User: The target is an SRPBCC domain-containing protein from Cyanobacteriota.

Target sequence: MQQSINLERFYPHSIDKVWFGLTSRSVLKHWLMENDFEPALGHEFQFFLKSELGQEVIIYCEVITLDPPKQLSYTWREQWMDQPSIVTWTLNSVEDGTWLQLCHSGLDVASPQPLRSPVEIWHSQTCQDAVTIAQPTAGMAAFSIDFGQEWQDRLNQLAEQLLQNPMF

Starting minibinder: SDKELIKEMKELIEDMMELVIEIEEATTEEEKIELAKAIDEIKKEIKEIKKEAKSEETKELLKQIQKLYIFLVMLLVRLERELKAQQ

A model of the two together, with the target as the first chain:
Amino acid sequence: MQQSINLERFYPHSIDKVWFGLTSRSVLKHWLMENDFEPALGHEFQFFLKSELGQEVIIYCEVITLDPPKQLSYTWREQWMDQPSIVTWTLNSVEDGTWLQLCHSGLDVASPQPLRSPVEIWHSQTCQDAVTIAQPTAGMAAFSIDFGQEWQDRLNQLAEQLLQNPMF
Amino acid sequence: SDKELIKEMKELIEDMMELVIEIEEATTEEEKIELAKAIDEIKKEIKEIKKEAKSEETKELLKQIQKLYIFLVMLLVRLERELKAQQ
């Protein structure tokens, strides 16, 4: 079973403002990554990181769902990976703001563990138990990147962008 | 051998996790430059490991190493922004 990250966040802003935050290159640059995104179905684009000292990372993407201002999804393939994951944004307007849902699905990275114990080999065989979060040991957590926490940090930066810029 | 490569890959992961801590603690331009050099050395090691990682276990470890590398570059870019904000 593939892993997924599912987050919900409330923003006290209109759905159009939050949508702009997800689809404007300049706003995306500030809270997520440098990019050449365009809101067009089938558009191929990249997120990229470039340090001052020359380190580079590229993430290849393609827009696969576009239903403004409610839903956007795109593929997400880090430059060395064979299989893409999928990032899906869903917005719901409510009386005092917007609920944002993020789903990043198709993650196939297992947490690194100090040793492949017999216990770890078998948890794929209990797929129905995947919902009960079987956390790795504390030492293995130190080796794993917590992409859920990284996404939460990015969503905090989006909140700051929405406060600082009237967008219109 | 595959066992030797796996040992090397796990050691590299440990080194990369130490760099995560060092980047998060860094406060000076000099520290940033040293960390960037360390990340470049890791990139070279990943290139060599990629040539040898043919088994399923080493391919899975390679994926973890590559995701850690992405994370290190992300942290380096954030450190760059933080140091500029102090000026």

Advisor: Every structure and outcome here reflects a computed view of the interface, not a laboratory measurement.

User: With the starting binder as the template, what do A36→Y in helix 2 and E57→R and F71→V in helix 3 do?

Advisor: Together they are predicted to be deleterious. Y36 keeps alanine's contacts with target L53 and Q55 and adds a hydrogen bond to target E52. V71 leaves target I145 for F147 and E150, while position 57 has no steady contact either way. Losing the aromatic ring may outweigh the new bond, but the changes are not tested separately.

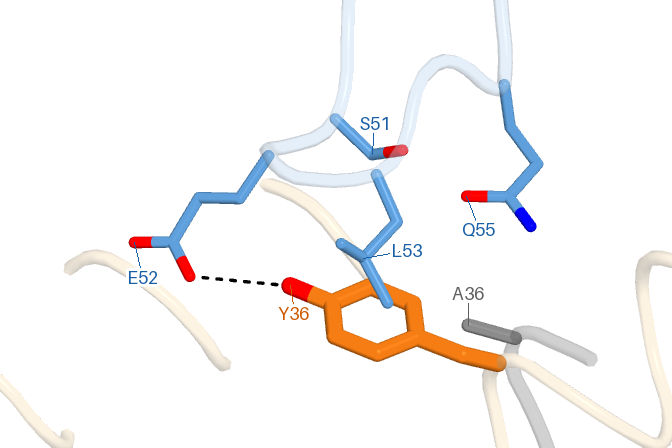
A36→Y beside target S51, E52, L53 and Q55, with the old side chain gray, the new one orange and target residues blue. In every panel, a dashed line is a polar contact in that particular model; the text counts only contacts that most of the models share.

User: What about V77→W in helix 3?

Advisor: This design ranks lower. Valine rests against target S51, whereas tryptophan lies against target L49, and binder V73 and M74 lose their hold on that leucine. The bulky ring probably crowds out its neighbors.

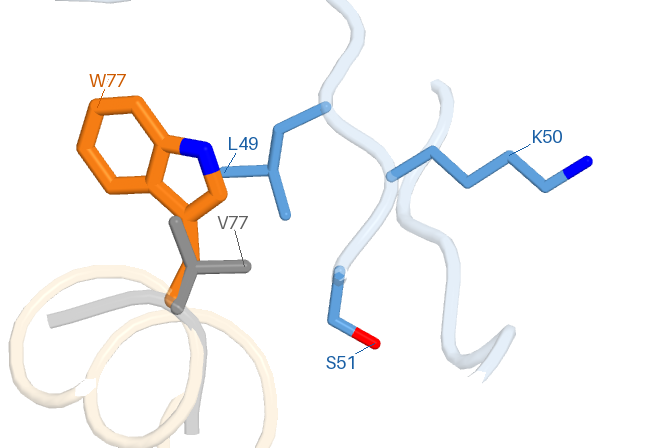
V77→W with target L49, K50 and S51.

User: And K67→R, in the same helix?

Advisor: It is predicted to be neutral, so the template stays. Arginine preserves the salt bridge to target E78 and the contacts with M81 and F147, trading target V109 for a hydrogen bond to the D108 backbone. Either long, positive side chain seems to serve.

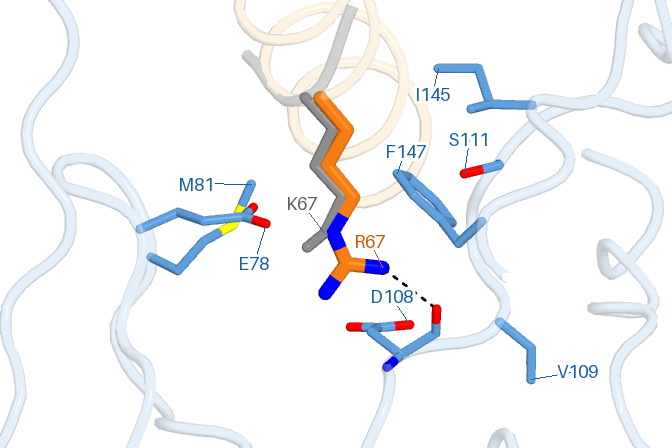
K67→R among target E78, M81, D108, V109 and F147.

User: How does D40→L in helix 2 fare?

Advisor: The change is predicted to be tolerated, but is not adopted. Aspartate's hydrogen bond to target Q55 gives way to a glancing touch, and binder K63 loses contact with target M81. Neither interaction appears essential.

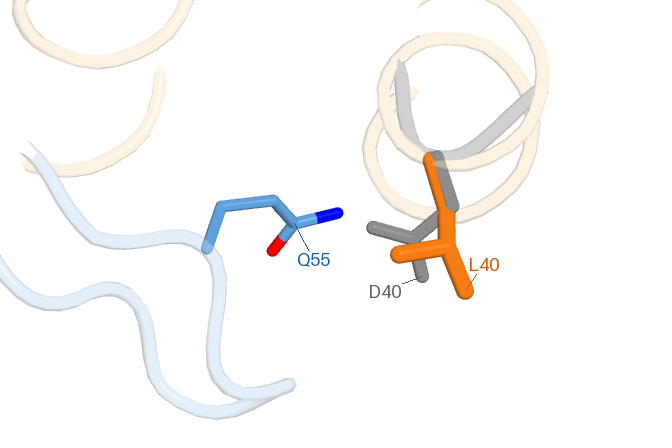
D40→L near target Q55, with the old binder laid onto the new pose.

User: What happens with K10→S in helix 1 plus V77→I?

Advisor: The pair is predicted to bind better and becomes the template. Where valine met only target S51, isoleucine spans L49, K50 and S51. Binder S10 just grazes target M140, where lysine had no steady partner. The binder also repositions, bringing its I39 to target Q55 and its I46 to target W80. A slightly larger aliphatic group plausibly fits this strand better, though the serine may contribute.

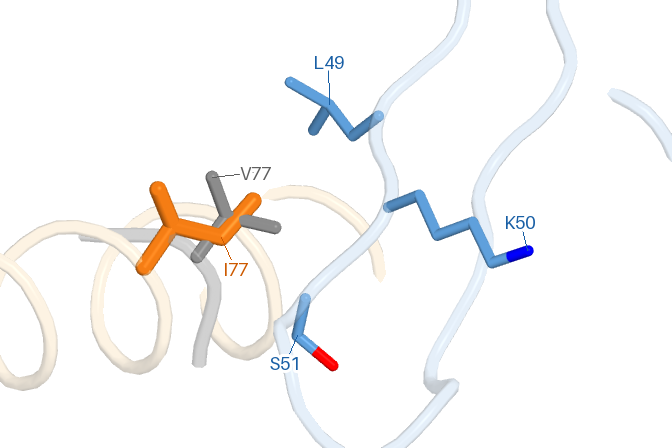
V77→I against target L49, K50 and S51.

User: What does Y69→M in helix 3 do?

Advisor: It is predicted to be strongly damaging. Tyrosine touches both V57 and W80 of the target; methionine retains only W80, and the pose moves. A broad, rigid ring may brace this arrangement in a way a flexible chain cannot.

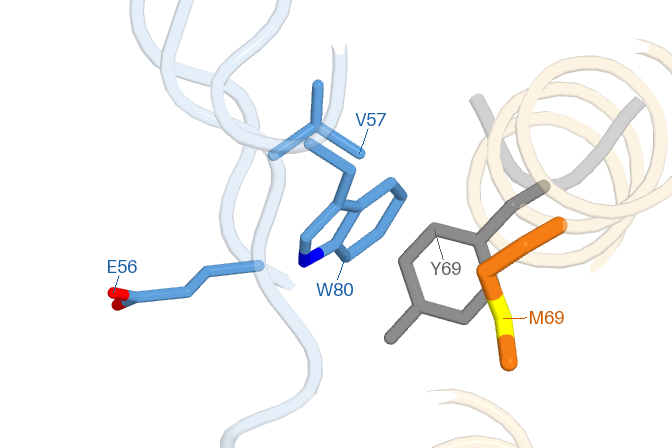
Y69→M with target E56, V57 and W80.

User: And I77→N?

Advisor: Predicted binding is worse. Asparagine still touches target L49 and hydrogen bonds to target R154 and the K50 backbone, but gives up isoleucine's packing along K50 and S51. As the binder shifts, its K63 and K67 lose target M81 and F147, respectively. The new bonds probably do not repay the cost of taking an amide out of water.

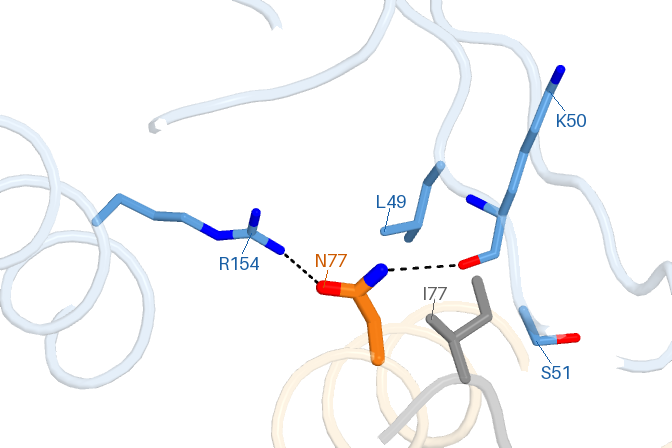
I77→N near target L49, K50, S51 and R154.

User: How about K32→F in helix 2, with L68→I and Y69→E in helix 3?

Advisor: That design ranks far lower. F32 exchanges a salt bridge with target E52 for contact with L53. I68 keeps target I145 and adds F143, but E69 loses the tyrosine's contacts with target V57 and W80, and the pose changes. Given the Y69→M result, removing tyrosine is a likely cause, though perhaps not the only one.

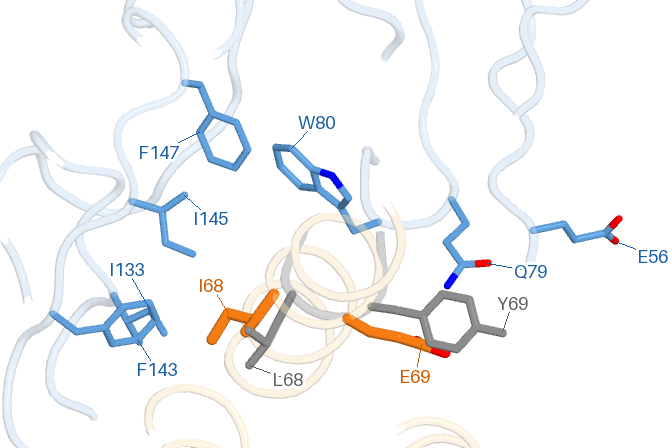
L68→I and Y69→E with target E56, W80, F143 and I145.

User: What comes of E57→I with L68→P?

Advisor: They are predicted to be highly deleterious. Position 57, previously free of steady contacts, reaches target W122, and position 68 moves from target I145 to L115 and F143. The displaced binder loses contacts from its D40, I46 and K63. Proline lacks the backbone hydrogen a helix relies on, so distortion of helix 3 is a reasonable suspicion.

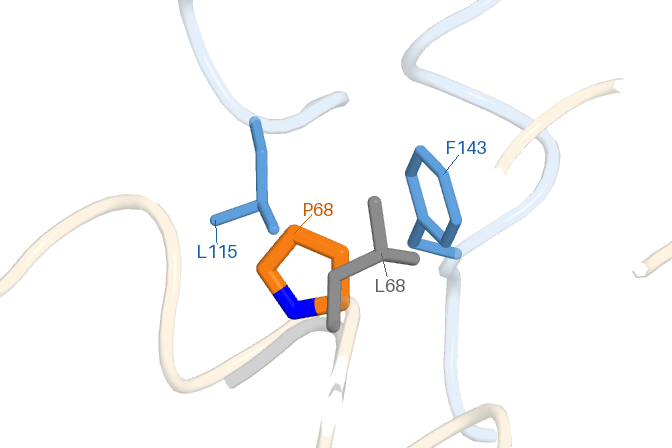
L68→P beside target L115 and F143, with the old binder laid onto the new pose.

User: What about L61→I, Q64→W and I70→S, all in helix 3?

Advisor: This combination is predicted to be advantageous and is the new template. Glutamine only brushed target S144 and I145, while W64 settles against F143 and I145. S70 stays beside target V57 and turns a packing contact with target E78 into a hydrogen bond. I61 loses a faint touch on target M140. In the altered pose, binder K63 forms a salt bridge with target D82, and binder Y69 leaves target W80. A large ring on a hydrophobic loop and a hydroxyl beside a carboxylate both make chemical sense, but neither can take sole credit.

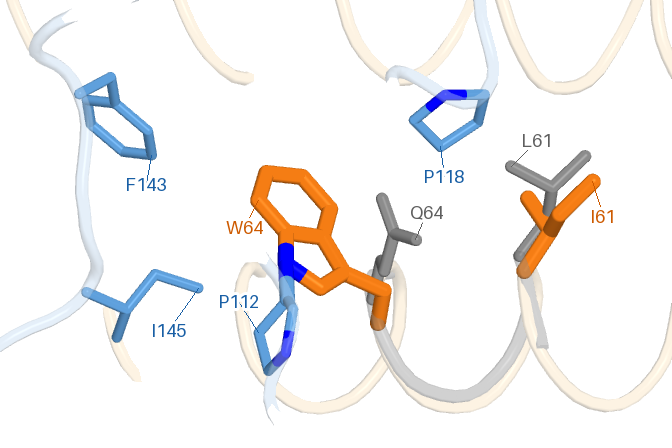
Q64→W and L61→I with target P112, P118, F143 and I145, the old binder laid onto the new pose.

User: And Q66→M, R78→E and R81→K, along that helix?

Advisor: The design is predicted to bind worse. M66 touches target W80 just as glutamine did. Binder E78 pairs with target R154 in place of arginine's bridges to E150 and D153. Binder K81 loses the bridge to target E150 yet remains near the positive R154. Weaker pairing with the target's acidic residues may explain the drop.

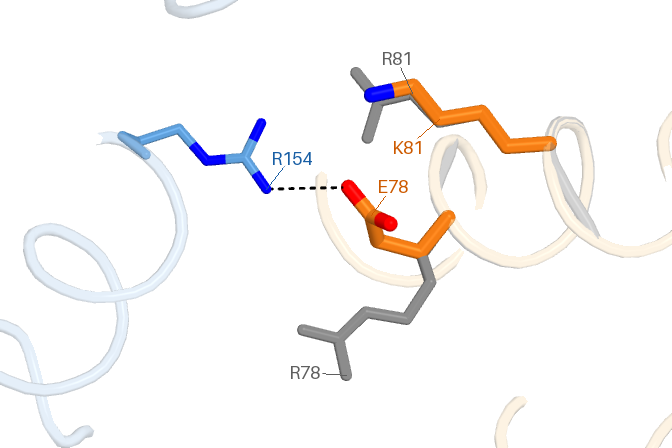
R81→K and R78→E near target R154, with the old binder laid onto the new pose.

User: How do W64→F, L68→F and I77→V compare with the template?

Advisor: They rank much lower. Binder W64 and L68 both lay against target F143 and I145; after a shift in pose, F64 merely skims target M140 and F68 has no lasting partner. V77 keeps target L49 and S51 but loses K50. Hydrophobic character alone seems insufficient without the matching shape.

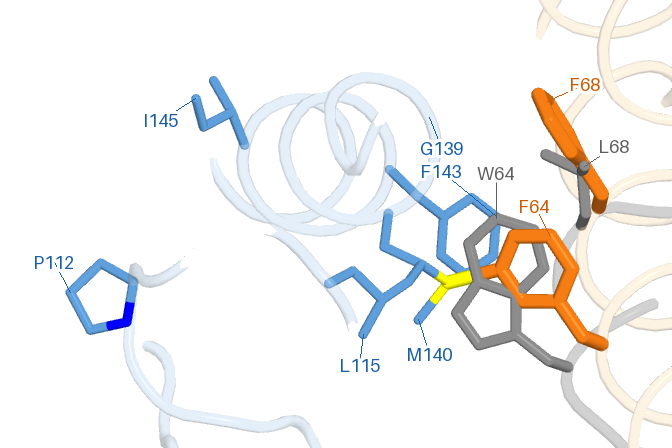
W64→F and L68→F with target M140, F143 and I145.

User: What of A36→V with W64→M?

Advisor: The prediction is that they are damaging. V36 touches target L53 and Q55 but lacks alanine's backbone hydrogen bond to Q55. M64 abandons target F143 and I145 for I133, and the binder moves, its K50 replacing K63 as the partner of target D82. This fits an anchoring role for tryptophan, although the valine could also matter.

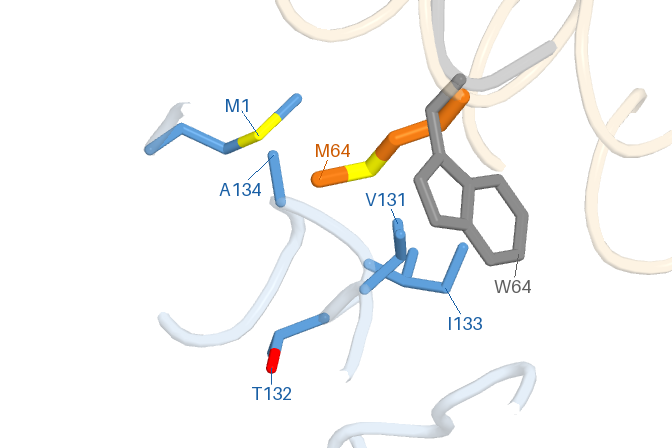
W64→M near target V131, T132, I133 and A134, with the old binder laid onto the new pose.

User: What do K32→P, F71→W and, in helix 3, E80→K do?

Advisor: Binding is predicted to be far worse. P32 forfeits the salt bridge to target E52 and may disturb helix 2. Binder E80 nestled against target S51 and E52 and hydrogen bonded to the E52 backbone, whereas K80 hardly reaches that loop despite its complementary charge. W71 keeps target I145 and swaps F147 for A142 and F143. A loosened grip around target E52 is one plausible cause.

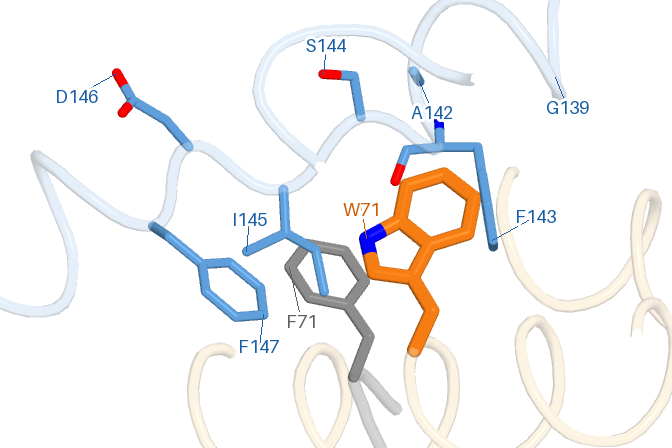
F71→W among target A142, F143, I145 and F147.

User: And L68→I with L76→K, also in helix 3?

Advisor: This pair is predicted to be severely deleterious. In the template, L68 meets target F143 and I145, and L76 meets target S51 and Q55. The variant cannot be placed reliably on the target, so there are no new contacts to explain the result.

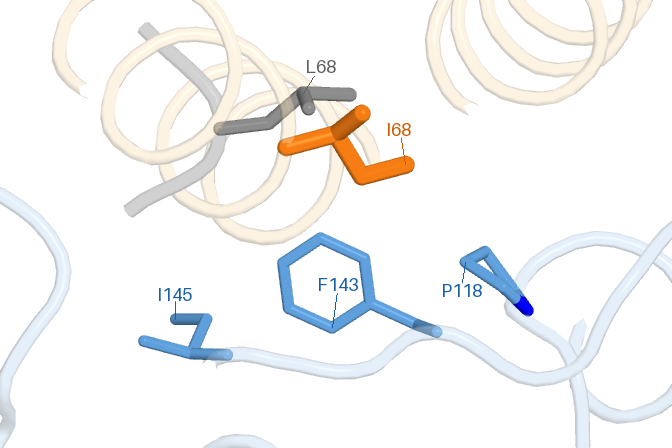
L68→I with target P118, F143 and I145.

User: What does R81→Q do by itself?

Advisor: It ranks lower. Arginine forms a salt bridge with target E150 and lies along R154, while glutamine holds neither. The pose drifts, and binder L68 loses target F143, among other contacts. Since lysine also missed that bridge, arginine's reach probably matters as well as its charge.

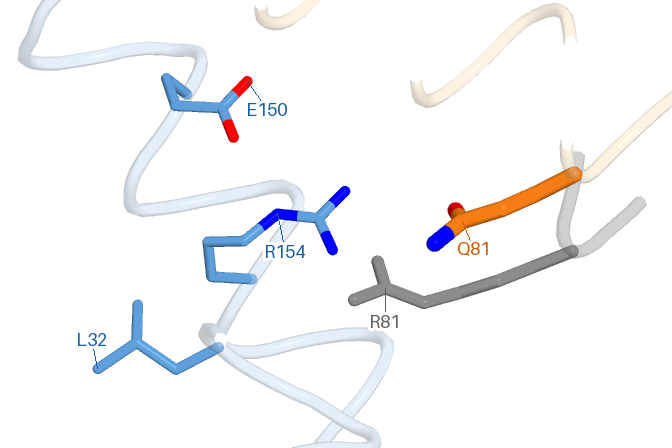
R81→Q near target L32, E150 and R154.

User: How about V20→A in helix 1?

Advisor: The predicted effect is neutral, and the template keeps valine. Alanine loses the contact with target F143, which suggests that this touch from helix 1 adds little.

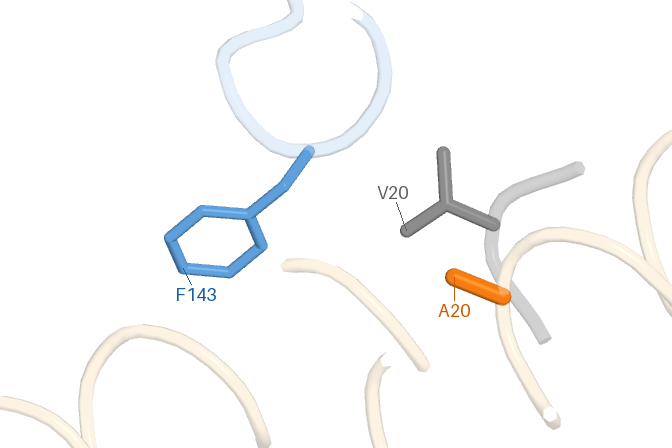
V20→A beside target F143.

User: What happens with M74→R in helix 3?

Advisor: It is predicted to be beneficial and joins the template. Methionine touched target F147 and E150. Arginine runs along target L49, I145 and E150 and forms salt bridges with both E78 and E150. The binder adjusts, its W64 gaining target M140 and its F71 gaining F143, while its R78 gives up target E150. Arginine seems to suit this mixed site, with its stem against hydrophobic residues and its charged tip between acids.

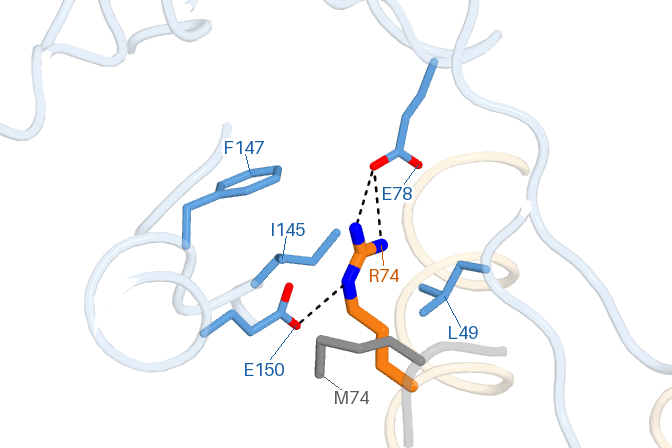
M74→R among target L49, E78, I145, F147 and E150.

User: Which design is best overall, and what does this target want from a binder?

Advisor: The best carries K10→S, L61→I, Q64→W, I70→S, M74→R and V77→I. It ranks far higher than the start, and its interface is predicted with confidence.

Final sequence: SDKELIKEMSELIEDMMELVIEIEEATTEEEKIELAKAIDEIKKEIKEIKKEAKSEETKEILKWIQKLYSFLVRLLIRLERELKAQQ

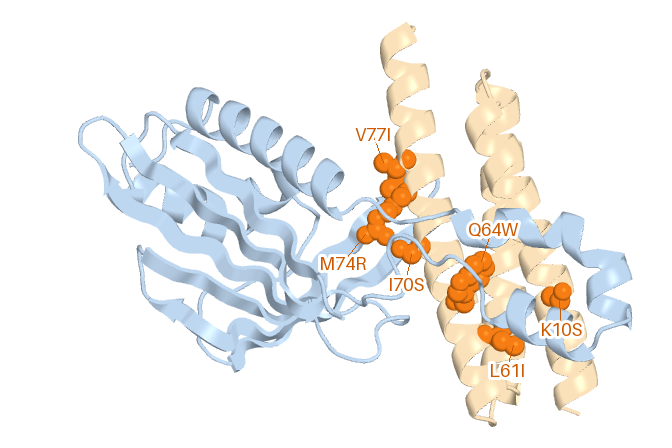
The whole final complex, with the target pale blue, the binder pale orange and side chains that differ from the start as orange spheres.

The predictions favor an interface carried by helix 3. Hydrophobic side chains cover the target's nonpolar surface: binder W64 meets target S117, P118 and M140, while binder L68 and F71 gather around target F143. Along the target strands, medium aliphatic groups are favored at binder V73, L76 and I77.

The target's acids call for positive or hydrogen-bonding partners. Binder R74, the only improvement isolated as a single change, bridges target E78 and E150. Binder S70 bonds to target E78, binder K63 pairs with target D82, and binder K32 and K84 pair with target E52, whose backbone is held by binder E80. Positions 20 and 40 appear more forgiving, and 67 accepts lysine or arginine.

The predictions disfavor tryptophan or asparagine at 77, methionine at 69 and glutamine at 81. Binder Y69 and R81 mattered in earlier templates, though neither is among the final interface's main contacts. With less certainty, because the changes came in groups, the predictions also favor keeping W64 large, L76 nonpolar and E80 in place, and avoiding proline within the helices.